User: The target is an HTH-type transcriptional regulator from Bacillaceae, and the design is a 66-residue minibinder.

Target sequence: MGTTKKELIMQEIMIEFSKTVEMFGLTPLEARLFSFLYLSEKPLTLDDMSDALGKSKTSMSTNIRSLLELNLVTRVWKKGVRKDLYEANSQLFKAFMNFYLKNWIDQANQQKNSLEEIEKNIKRAKNNEELTALKEGLKHIIGFHRQLEETYKELNQD

Starting binder: SIIEAFRKEFRRFLKHMGRFLEFLYKRVEETGDEELRKLYEKFVREYEEFLAEYRRLKEKLKKKEQ

Co-folded model of the target and the binder:
């Protein structure tokens, strides 16, 4: 293996950057894949990723799917290229915000589901005071969810 | 609150980016390599853009609270 000093330094940079990227809740392999794509600054195929990281194409496909779901990576089309191409989202702030807003929306929905289950139990008990509290709680959660979605839309309007 | 949660995670991310920038700057100084210097400058621009976008978010959230 003919590894140059520069190749070793670039490898160190990729590993170090991946530690920051793990803050997006990524596994170590997902973080390294994103870091490789980000530092490459060009669209790459699954074969390119497999060769660079020393992992199977199946593993790369699984990990790229995770990055696509988080909007950290996008598919690109290039004239004359038949293979799927992927590139990292270069706007780190947008990636950061999408990740954290999605998590908070998911948490709000879980709270709503818990309150709906409590409502079903309260309805059987025929206790009107607790039913009123549940309805107010649901209104609050729904309102909070709407505000979060509106904020997310405003951030994505560029 | 949501705004405070954003601020906490934003500051944590900035801290890690700052450490990465210091790491990258040190490698540029040690090597004098032009491609590494350009990469460092790219990450500085990304960091500055991140701060600018955060300031825009802060201003939007302040207006909605008012």
């Amino acid at each position: 293996m003919g590894t140059t000093k520069k190749e070793l330094i670039m490898q160190e940079i990729m590993i170090e950057f991946s530690k920051t990227v793990e803050m997006f809740g990524l596994t170590p392999l997902e973080a390294r894949l994103f870091s490789f794509l980000y530092l490459s600054e060009k669209p790459l195929t699954l074969d390119d990723m497999s060769d660079a990281l020393g992992k199977s194409k199946t593993s790369m496909s699984t990990n790229i799917r995770s990055l696509l779901e988080l909007n950290l990576v996008t598919r690109v089309w290039k004239k004359g290229v038949r293979k799927d191409l992927y590139e990292a989202n270069s706007q780190l702030f947008k990636a950061f915000m999408n990740f954290y807003l999605k998590n908070w929306i998911d948490q709000a929905n879980q709270q709503k589901n818990s309150l709906e289950e409590i409502e079903k139990n309260i309805k059987r008990a025929k206790n009107n005071e607790e039913l009123t509290a549940l309805k107010e709680g649901l209104k609050h959660i729904i309102g909070f969810h709407r505000q979060l979605e509106e904020t997310y839309k405003e951030l994505n309007q560029d | 609150s949501i705004i405070e949660a954003f601020r906490k995670e934003f500051r944590r991310f900035l801290k890690h980016m700052g450490r990465f920038l210091e790491f990258l700057y040190k490698r540029v100084e040690e090597t004098g390599d032009e491609e590494l210097r350009k990469l460092y400058e790219k990450f500085v621009r990304e960091y500055e853009e991140f701060l600018a976008e955060y300031r825009r978010l802060k201003e939007k959230l302040k207006k909605k609270e008012q």

What site does the binder cover?

Model: Its two helices lie across a mostly helical surface. This includes hydrophobic target residues such as Ile13, Phe17, Phe24, Tyr38, Phe93, Tyr100 and Trp104, along with charged ones such as Lys6, Glu12 and Glu41. All structures and binding outcomes here are computed, reflecting predicted interface quality without experimental support. Substitutions are always in the binder, and the residues they touch are the target's. Each candidate is compared with the template, the best design so far.

User: Binder Ile2 touches target Trp104 and Phe144, while Glu65 has no lasting contact. What does Ile2→Leu + Glu65→Leu do?

Model: It is predicted to bind about as well, so the template stays. Leu2 keeps both partners and Leu65 reaches Phe144 and Gln147, while binder Ala5 leaves Trp104. The added contact near the binder's end brings no evident net benefit.

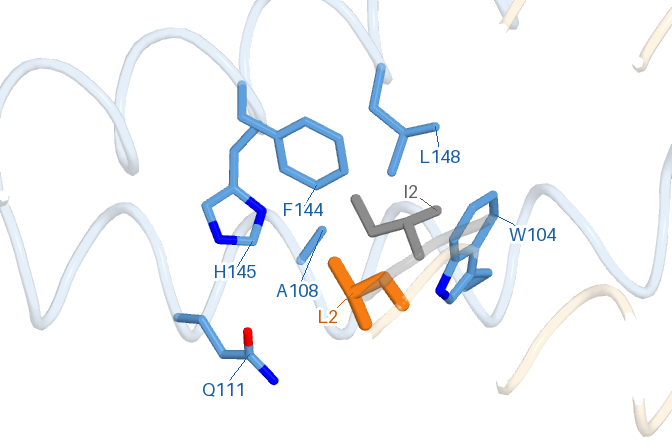
Ile2→Leu near target Trp104 and Phe144, with the old side chain gray, the new one orange and target residues blue. Here and below, any dashes link polar atoms that lie close in one sampled model; the text counts only contacts that most of the models share.

User: What about Phe13→His + His16→Val + Phe43→Leu? Phe13 touches target Thr20, Met23, Phe24 and Phe96; His16 touches Thr20 and Met23; Phe43 touches Phe17, Tyr38 and Leu39.

Model: This candidate is predicted to bind worse and is dropped. Val16 keeps its partners, but His13 meets only Phe24 and Tyr100, and Leu43 only Tyr38. Thinner hydrophobic packing from both helices is a likely cause.

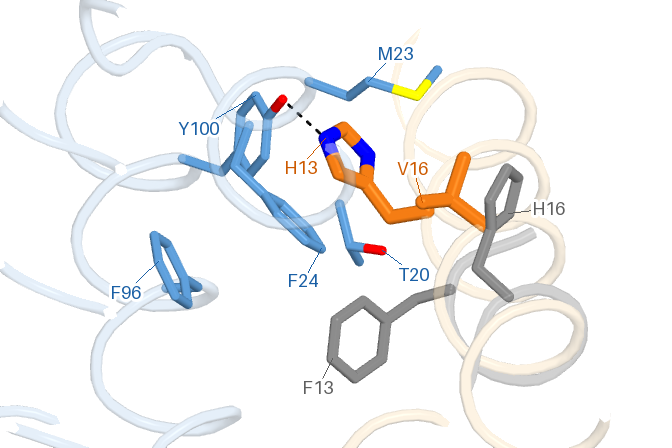
Phe13→His and His16→Val beside target Thr20, Met23 and Phe24.

User: And Phe20→Arg + Phe43→His? Phe20, in the first helix, rests against target Ile13, Glu16 and Phe17, sharing Phe17 with Phe43 in the second.

Model: The pair is predicted to bind far worse, and the binder cannot be placed reliably. There are no new contacts to interpret, but charged and polar groups probably suit this hydrophobic patch poorly.

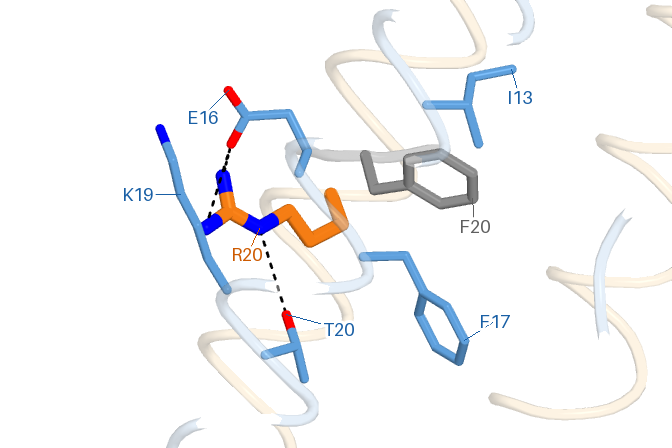
Phe20→Arg with target Ile13, Glu16 and Phe17.

User: Binder Glu9 lies against target Tyr100, and Leu24 against Ile13. How does Glu9→Phe + Leu24→Gln fare?

Model: It is predicted to bind far worse, with no trustworthy arrangement of the complex. Glutamine may weaken packing at Ile13, or the new ring may crowd Tyr100; the effects cannot be separated.

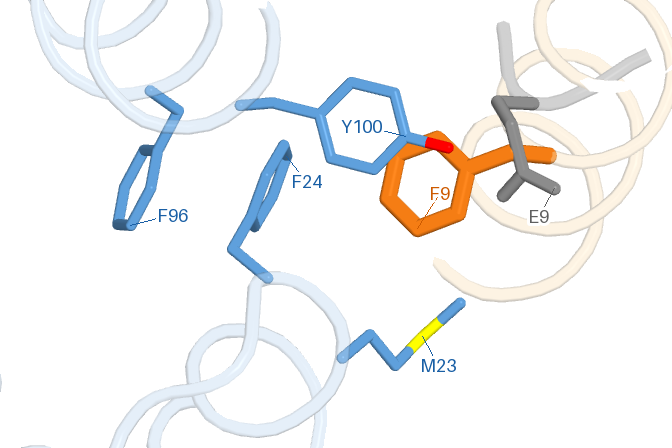
Glu9→Phe near target Phe96 and Tyr100.

User: What about Ile2→Leu + Arg27→Lys? Ile2 touches target Trp104 and Phe144, while Arg27 touches Ile9 and forms a salt bridge with Glu12.

Model: This candidate is predicted to bind better and becomes the template. Leu2 adds Ala108, binder Ile3 reaches Phe144, and Lys27 keeps the salt bridge but leaves Ile9. The start of the helix may fit more snugly, although Leu2 brings no net gain alongside Leu65, so it cannot take sole credit.

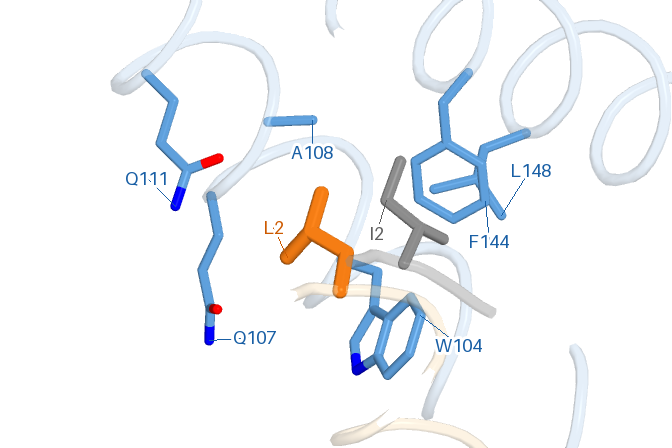
Ile2→Leu among target Trp104, Ala108 and Phe144.

User: Next is Phe13→Leu + Glu53→Ile + Lys60→Pro. Phe13 meets target Thr20, Met23, Phe24 and Phe96, Glu53 meets Phe93, and Lys60, past the second helix, pairs with Glu154.

Model: Together they are predicted to bind better, and all three enter the template. Leu13 retains Met23 and Phe24, Ile53 reaches Met97, Thr151 and Leu155, and Pro60 grazes Gln147. Binder Phe6 trades Met97 for Phe144 and Leu148. The new hydrophobic packing plausibly outweighs the lost salt bridge.

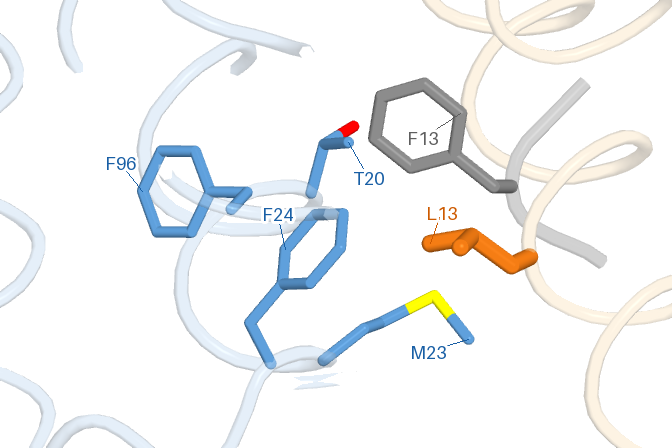
Phe13→Leu beside target Met23 and Phe24.

User: How about Phe43→His + Glu46→Asp + Phe50→Asp, along the second helix? Phe43 now touches target Phe17, Tyr38, Leu39 and Leu92. Glu46 touches Leu92 and hydrogen-bonds to the Phe93 backbone, and Phe50 meets Phe24, Phe93 and Met97.

Model: That combination is predicted to bind far worse. His43 touches just Tyr38 and Phe93, the shorter Asp46 loses the hydrogen bond, and Asp50 loses Phe24. Placing a carboxylate against nonpolar Phe93 and Met97 is probably costly too.

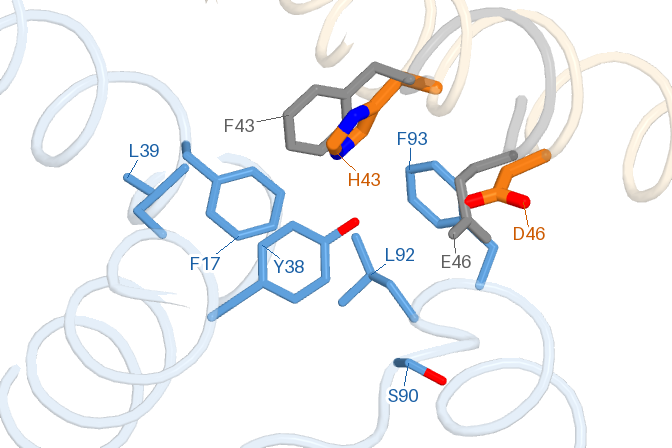
Phe43→His and Glu46→Asp near target Tyr38, Leu92 and Phe93.

User: Binder Tyr47 has no persistent partner, and Leu61 in the tail touches target Gly143, Arg146 and Gln147. What follows from Tyr47→Val + Leu61→Gln?

Model: Predicted binding is essentially unchanged, and neither is kept. Neither new residue holds a contact, while binder Met17 gains Phe24 and Lys27 gains Ile9. The packing at position 61 seems dispensable.

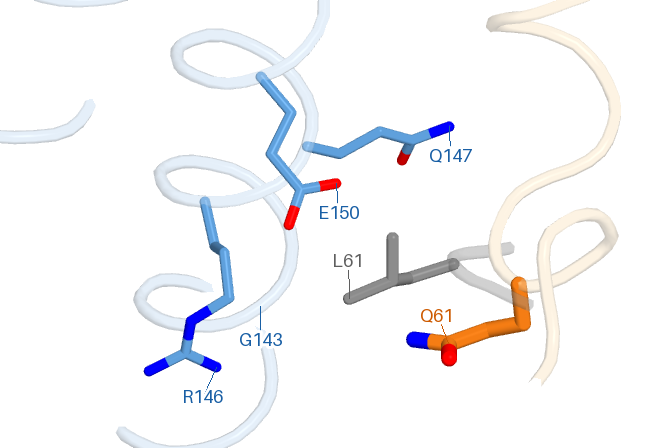
Leu61→Gln with target Gly143, Arg146 and Gln147.

User: And Phe23→Glu + Phe43→Val + Glu46→Tyr? Phe23 covers target Glu12, Ile13 and Glu16, Phe43 sits by Phe17 and Tyr38, and Glu46 by Leu92 and Phe93.

Model: The candidate is predicted to bind far worse, and its placement is uncertain. Glu23 might repel the target's glutamates, and valine may be too small to replace the ring at 43.

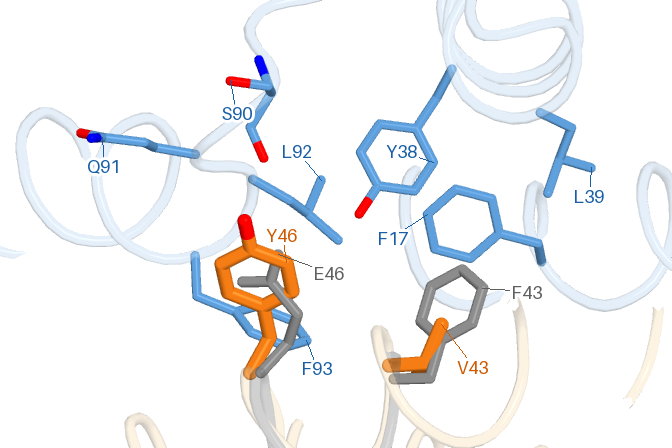
Glu46→Tyr and Phe43→Val overlaid on the template's pose, near target Tyr38, Leu92 and Phe93.

User: What does Leu13→Phe + Ile53→Ser + Leu61→Phe give? Leu13 touches target Met23 and Phe24; Ile53 touches Met97, Thr151 and Leu155; Leu61 touches Gly143, Arg146 and Gln147.

Model: It is predicted to bind much like the template, which stays. Phe13 meets Thr20 and Phe24, Ser53 only Phe93, and Phe61 the same partners as before. Binder Phe50 gains Leu92 and Phe96, perhaps offsetting the loss of isoleucine.

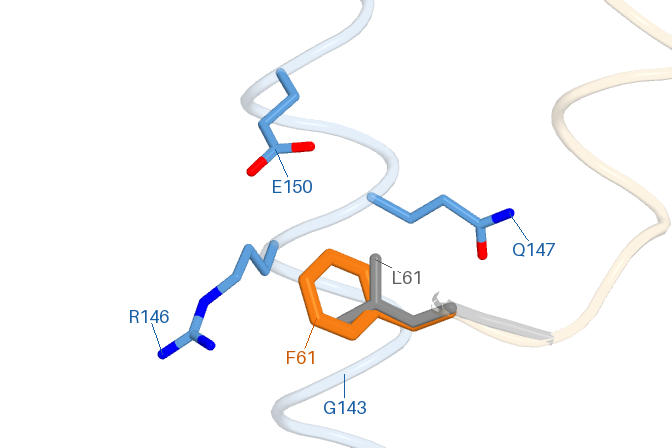
Leu61→Phe beside target Gly143, Arg146 and Gln147.

User: Consider Phe10→Trp + Phe23→Leu + Glu35→Trp. Phe10 lies on target Met97 and Tyr100, Phe23 on Glu12, Ile13 and Glu16, and Glu35 forms a salt bridge with Lys6.

Model: This one is predicted to bind worse. Trp10 and Leu23 keep their partners, and Trp35 reaches Met10 and hydrogen-bonds to Glu41. However, target Lys6 loses its salt bridges to both binder Glu35 and Asp33, which may explain the decline.

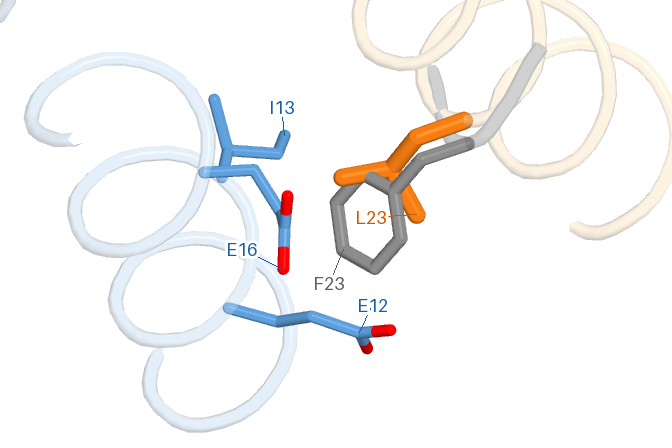
Phe23→Leu against target Glu12, Ile13 and Glu16.

User: What about Leu13→His + Phe50→Met + Leu57→Glu? Leu13 meets target Met23 and Phe24; Phe50 meets Phe24, Phe93 and Met97; Leu57, late in the second helix, meets Gln147, Leu148 and Thr151.

Model: It is predicted to bind far worse. His13 swaps Met23 for Tyr100, Met50 retains only Phe93, and Glu57 hydrogen-bonds to Gln147 and Thr151 but leaves Leu148. The polar bonds apparently cannot repay the lost nonpolar packing.

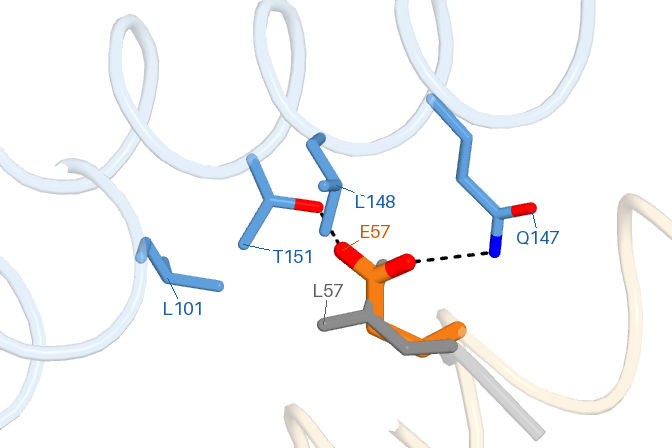
Leu57→Glu near target Gln147, Leu148 and Thr151.

User: Binder Ile3 touches target Phe144, and Arg12 touches Met23. How does Ile3→Leu + Arg12→Met compare?

Model: Predicted binding stays level, so the template stands. Leu3 keeps Phe144, Met12 only brushes Met23, and binder Glu9 gains a hydrogen bond to Tyr100. The main packing is probably little disturbed.

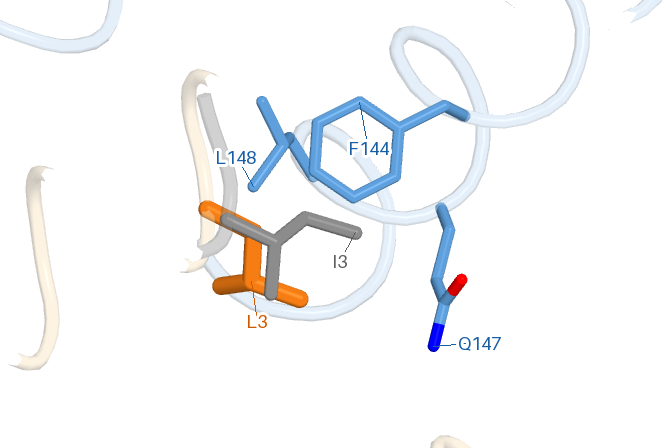
Ile3→Leu near target Phe144, Gln147 and Leu148.

User: And Leu2→Arg + Phe20→Trp + Arg56→Glu? Leu2 now nestles among target Trp104, Gln107, Ala108, Gln111, Ile141 and Phe144. Phe20 touches Ile13, Glu16 and Phe17, while Arg56 pairs with Glu154 and makes a backbone hydrogen bond to Gln147.

Model: This candidate is predicted to bind far worse. Arg2 retains only polar Gln107 and Gln111, Trp20 loses Ile13, and Glu56 puts a negative charge near Glu154. Both lost packing and repulsion could contribute.

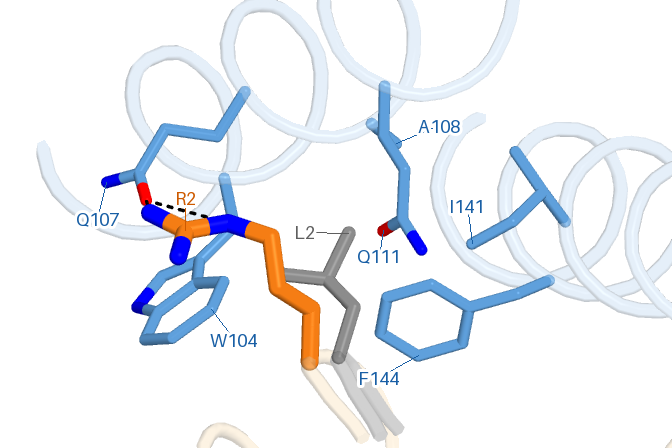
Leu2→Arg with target Trp104, Gln107, Gln111 and Phe144.

User: Binder Phe20 and Leu24 both touch target Ile13, with Phe20 also on Glu16 and Phe17. What happens with Phe20→Met + Leu24→Lys?

Model: The pair is predicted to bind far worse. Met20 loses Ile13, Lys24 stays against it, and binder Phe43 leaves Leu92. A flexible chain and a charged one likely cover this patch less well than phenylalanine and leucine.

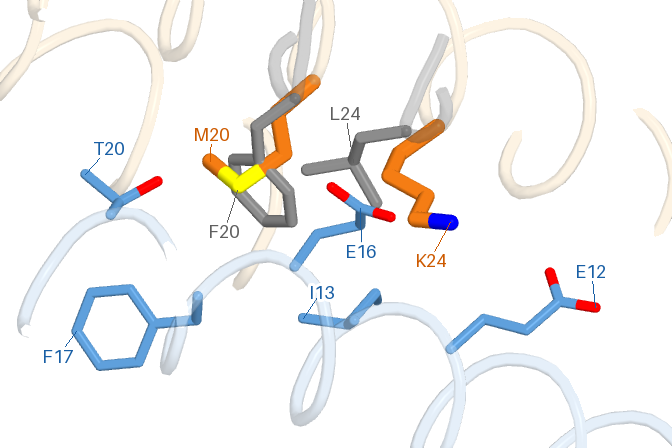
Phe20→Met and Leu24→Lys around target Ile13, Glu16 and Phe17.

User: How about Phe23→Ile + Leu57→Lys + Glu59→Met? Phe23 touches target Glu12, Ile13 and Glu16; Leu57 touches Gln147, Leu148 and Thr151; Glu59 has a backbone hydrogen bond to Gln147.

Model: It is predicted to bind worse. Ile23 keeps only Glu16, and Lys57 has no stable partner. Met59 reaches Thr151 and binder Pro60 settles against Phe144 and Gln147, apparently too little to compensate.

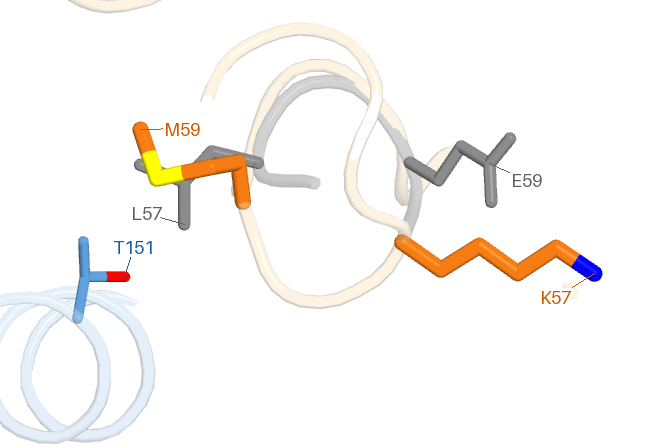
Leu57→Lys and Glu59→Met near target Thr151.

User: What of Leu2→Gln + Phe20→Glu? Leu2 occupies the target pocket around Trp104, Ile141 and Phe144, and Phe20 covers Ile13, Glu16 and Phe17.

Model: That candidate is predicted to bind far worse. Gln2 touches only Gln107 and Gln111, and Glu20 only Glu16 and Thr20. Each makes a hydrogen bond but abandons its hydrophobic partners, probably a poor exchange.

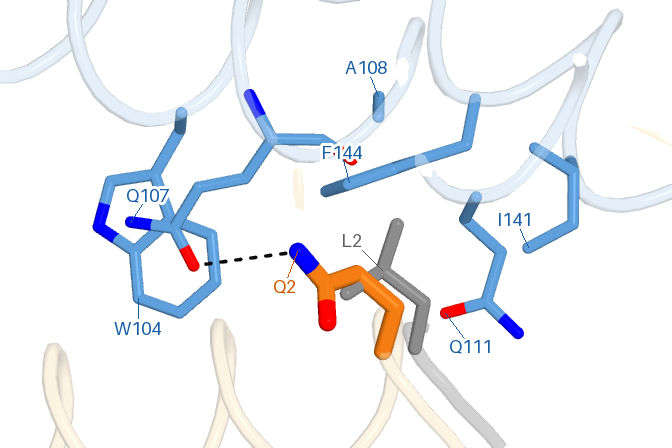
Leu2→Gln among target Trp104, Gln107 and Gln111.

User: And Glu9→Gln + His16→Gln + Leu57→Phe? Glu9 now touches target Trp104, His16 touches Met23, and Leu57 touches Gln147, Leu148 and Thr151.

Model: This combination is predicted to bind better and becomes the template. Gln9 meets Tyr100 and hydrogen-bonds to Trp104, Gln16 spans Lys19, Thr20 and Met23, and Phe57 adds Phe144 to leucine's partners. Aromatic packing and well-placed amides may both help, though no substitution is isolated.

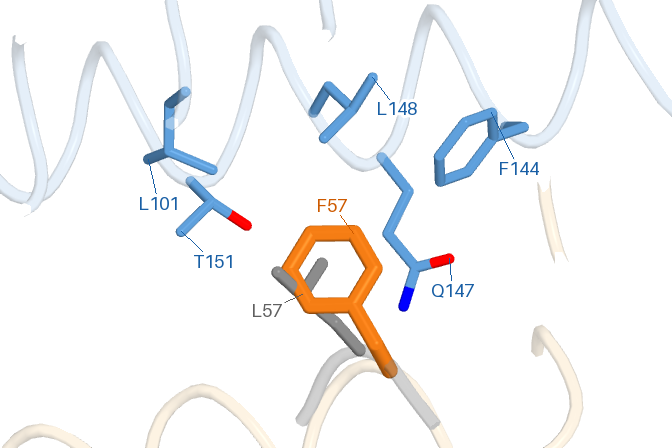
Leu57→Phe against target Phe144, Gln147, Leu148 and Thr151.

User: Which design is best overall?

Model: That latest template, which is predicted to bind far better than the start. It carries Ile2→Leu + Glu9→Gln + Phe13→Leu + His16→Gln + Arg27→Lys + Glu53→Ile + Leu57→Phe + Lys60→Pro.

Final binder: SLIEAFRKQFRRLLKQMGRFLEFLYKKVEETGDEELRKLYEKFVREYEEFLAIYRRFKEPLKKKEQ

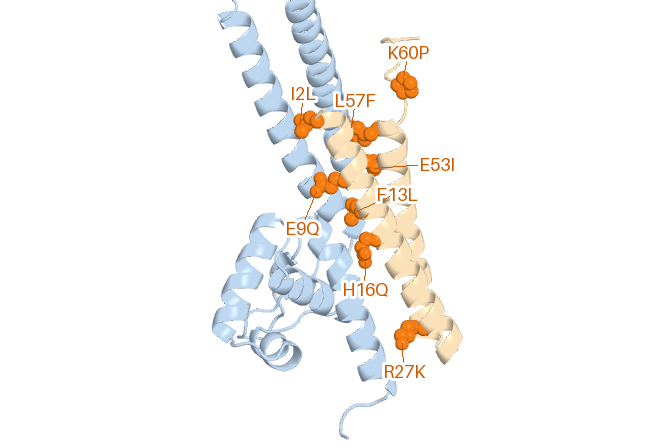
The final complex, with the target pale blue, the binder pale orange and side chains that differ from the start as orange spheres.

User: What does this target want from a binder?

Model: The predictions favor broad hydrophobic coverage from both helices, though individual preferences are inferred from grouped substitutions. At one end, binder Phe20, Phe23, Leu24 and Phe43 cover the region around target Ile13, Phe17 and Tyr38. Every candidate replacing one of them is predicted to bind worse, even with another hydrophobic residue. In the middle, binder Leu13 or Phe13 joins Phe50 against target Phe24. At the other end, binder Leu2, Phe6 and Phe57 supply nonpolar side chains around target Trp104, Phe144 and Leu148.

Around that core, the favored design has glutamines at binder positions 9 and 16, a hydrogen bond from Glu46, and complementary charges: binder Lys27, Lys42 and Arg56 face target glutamates, while Asp33 and Glu35 face Lys6. Binder positions 3, 12, 47 and 61 appear more tolerant. The predictions argue against charged or polar side chains at binder positions 2, 13, 20, 24, 43, 50 and 57, against acids beside the target's glutamates, and against giving up hydrophobic packing to gain a hydrogen bond.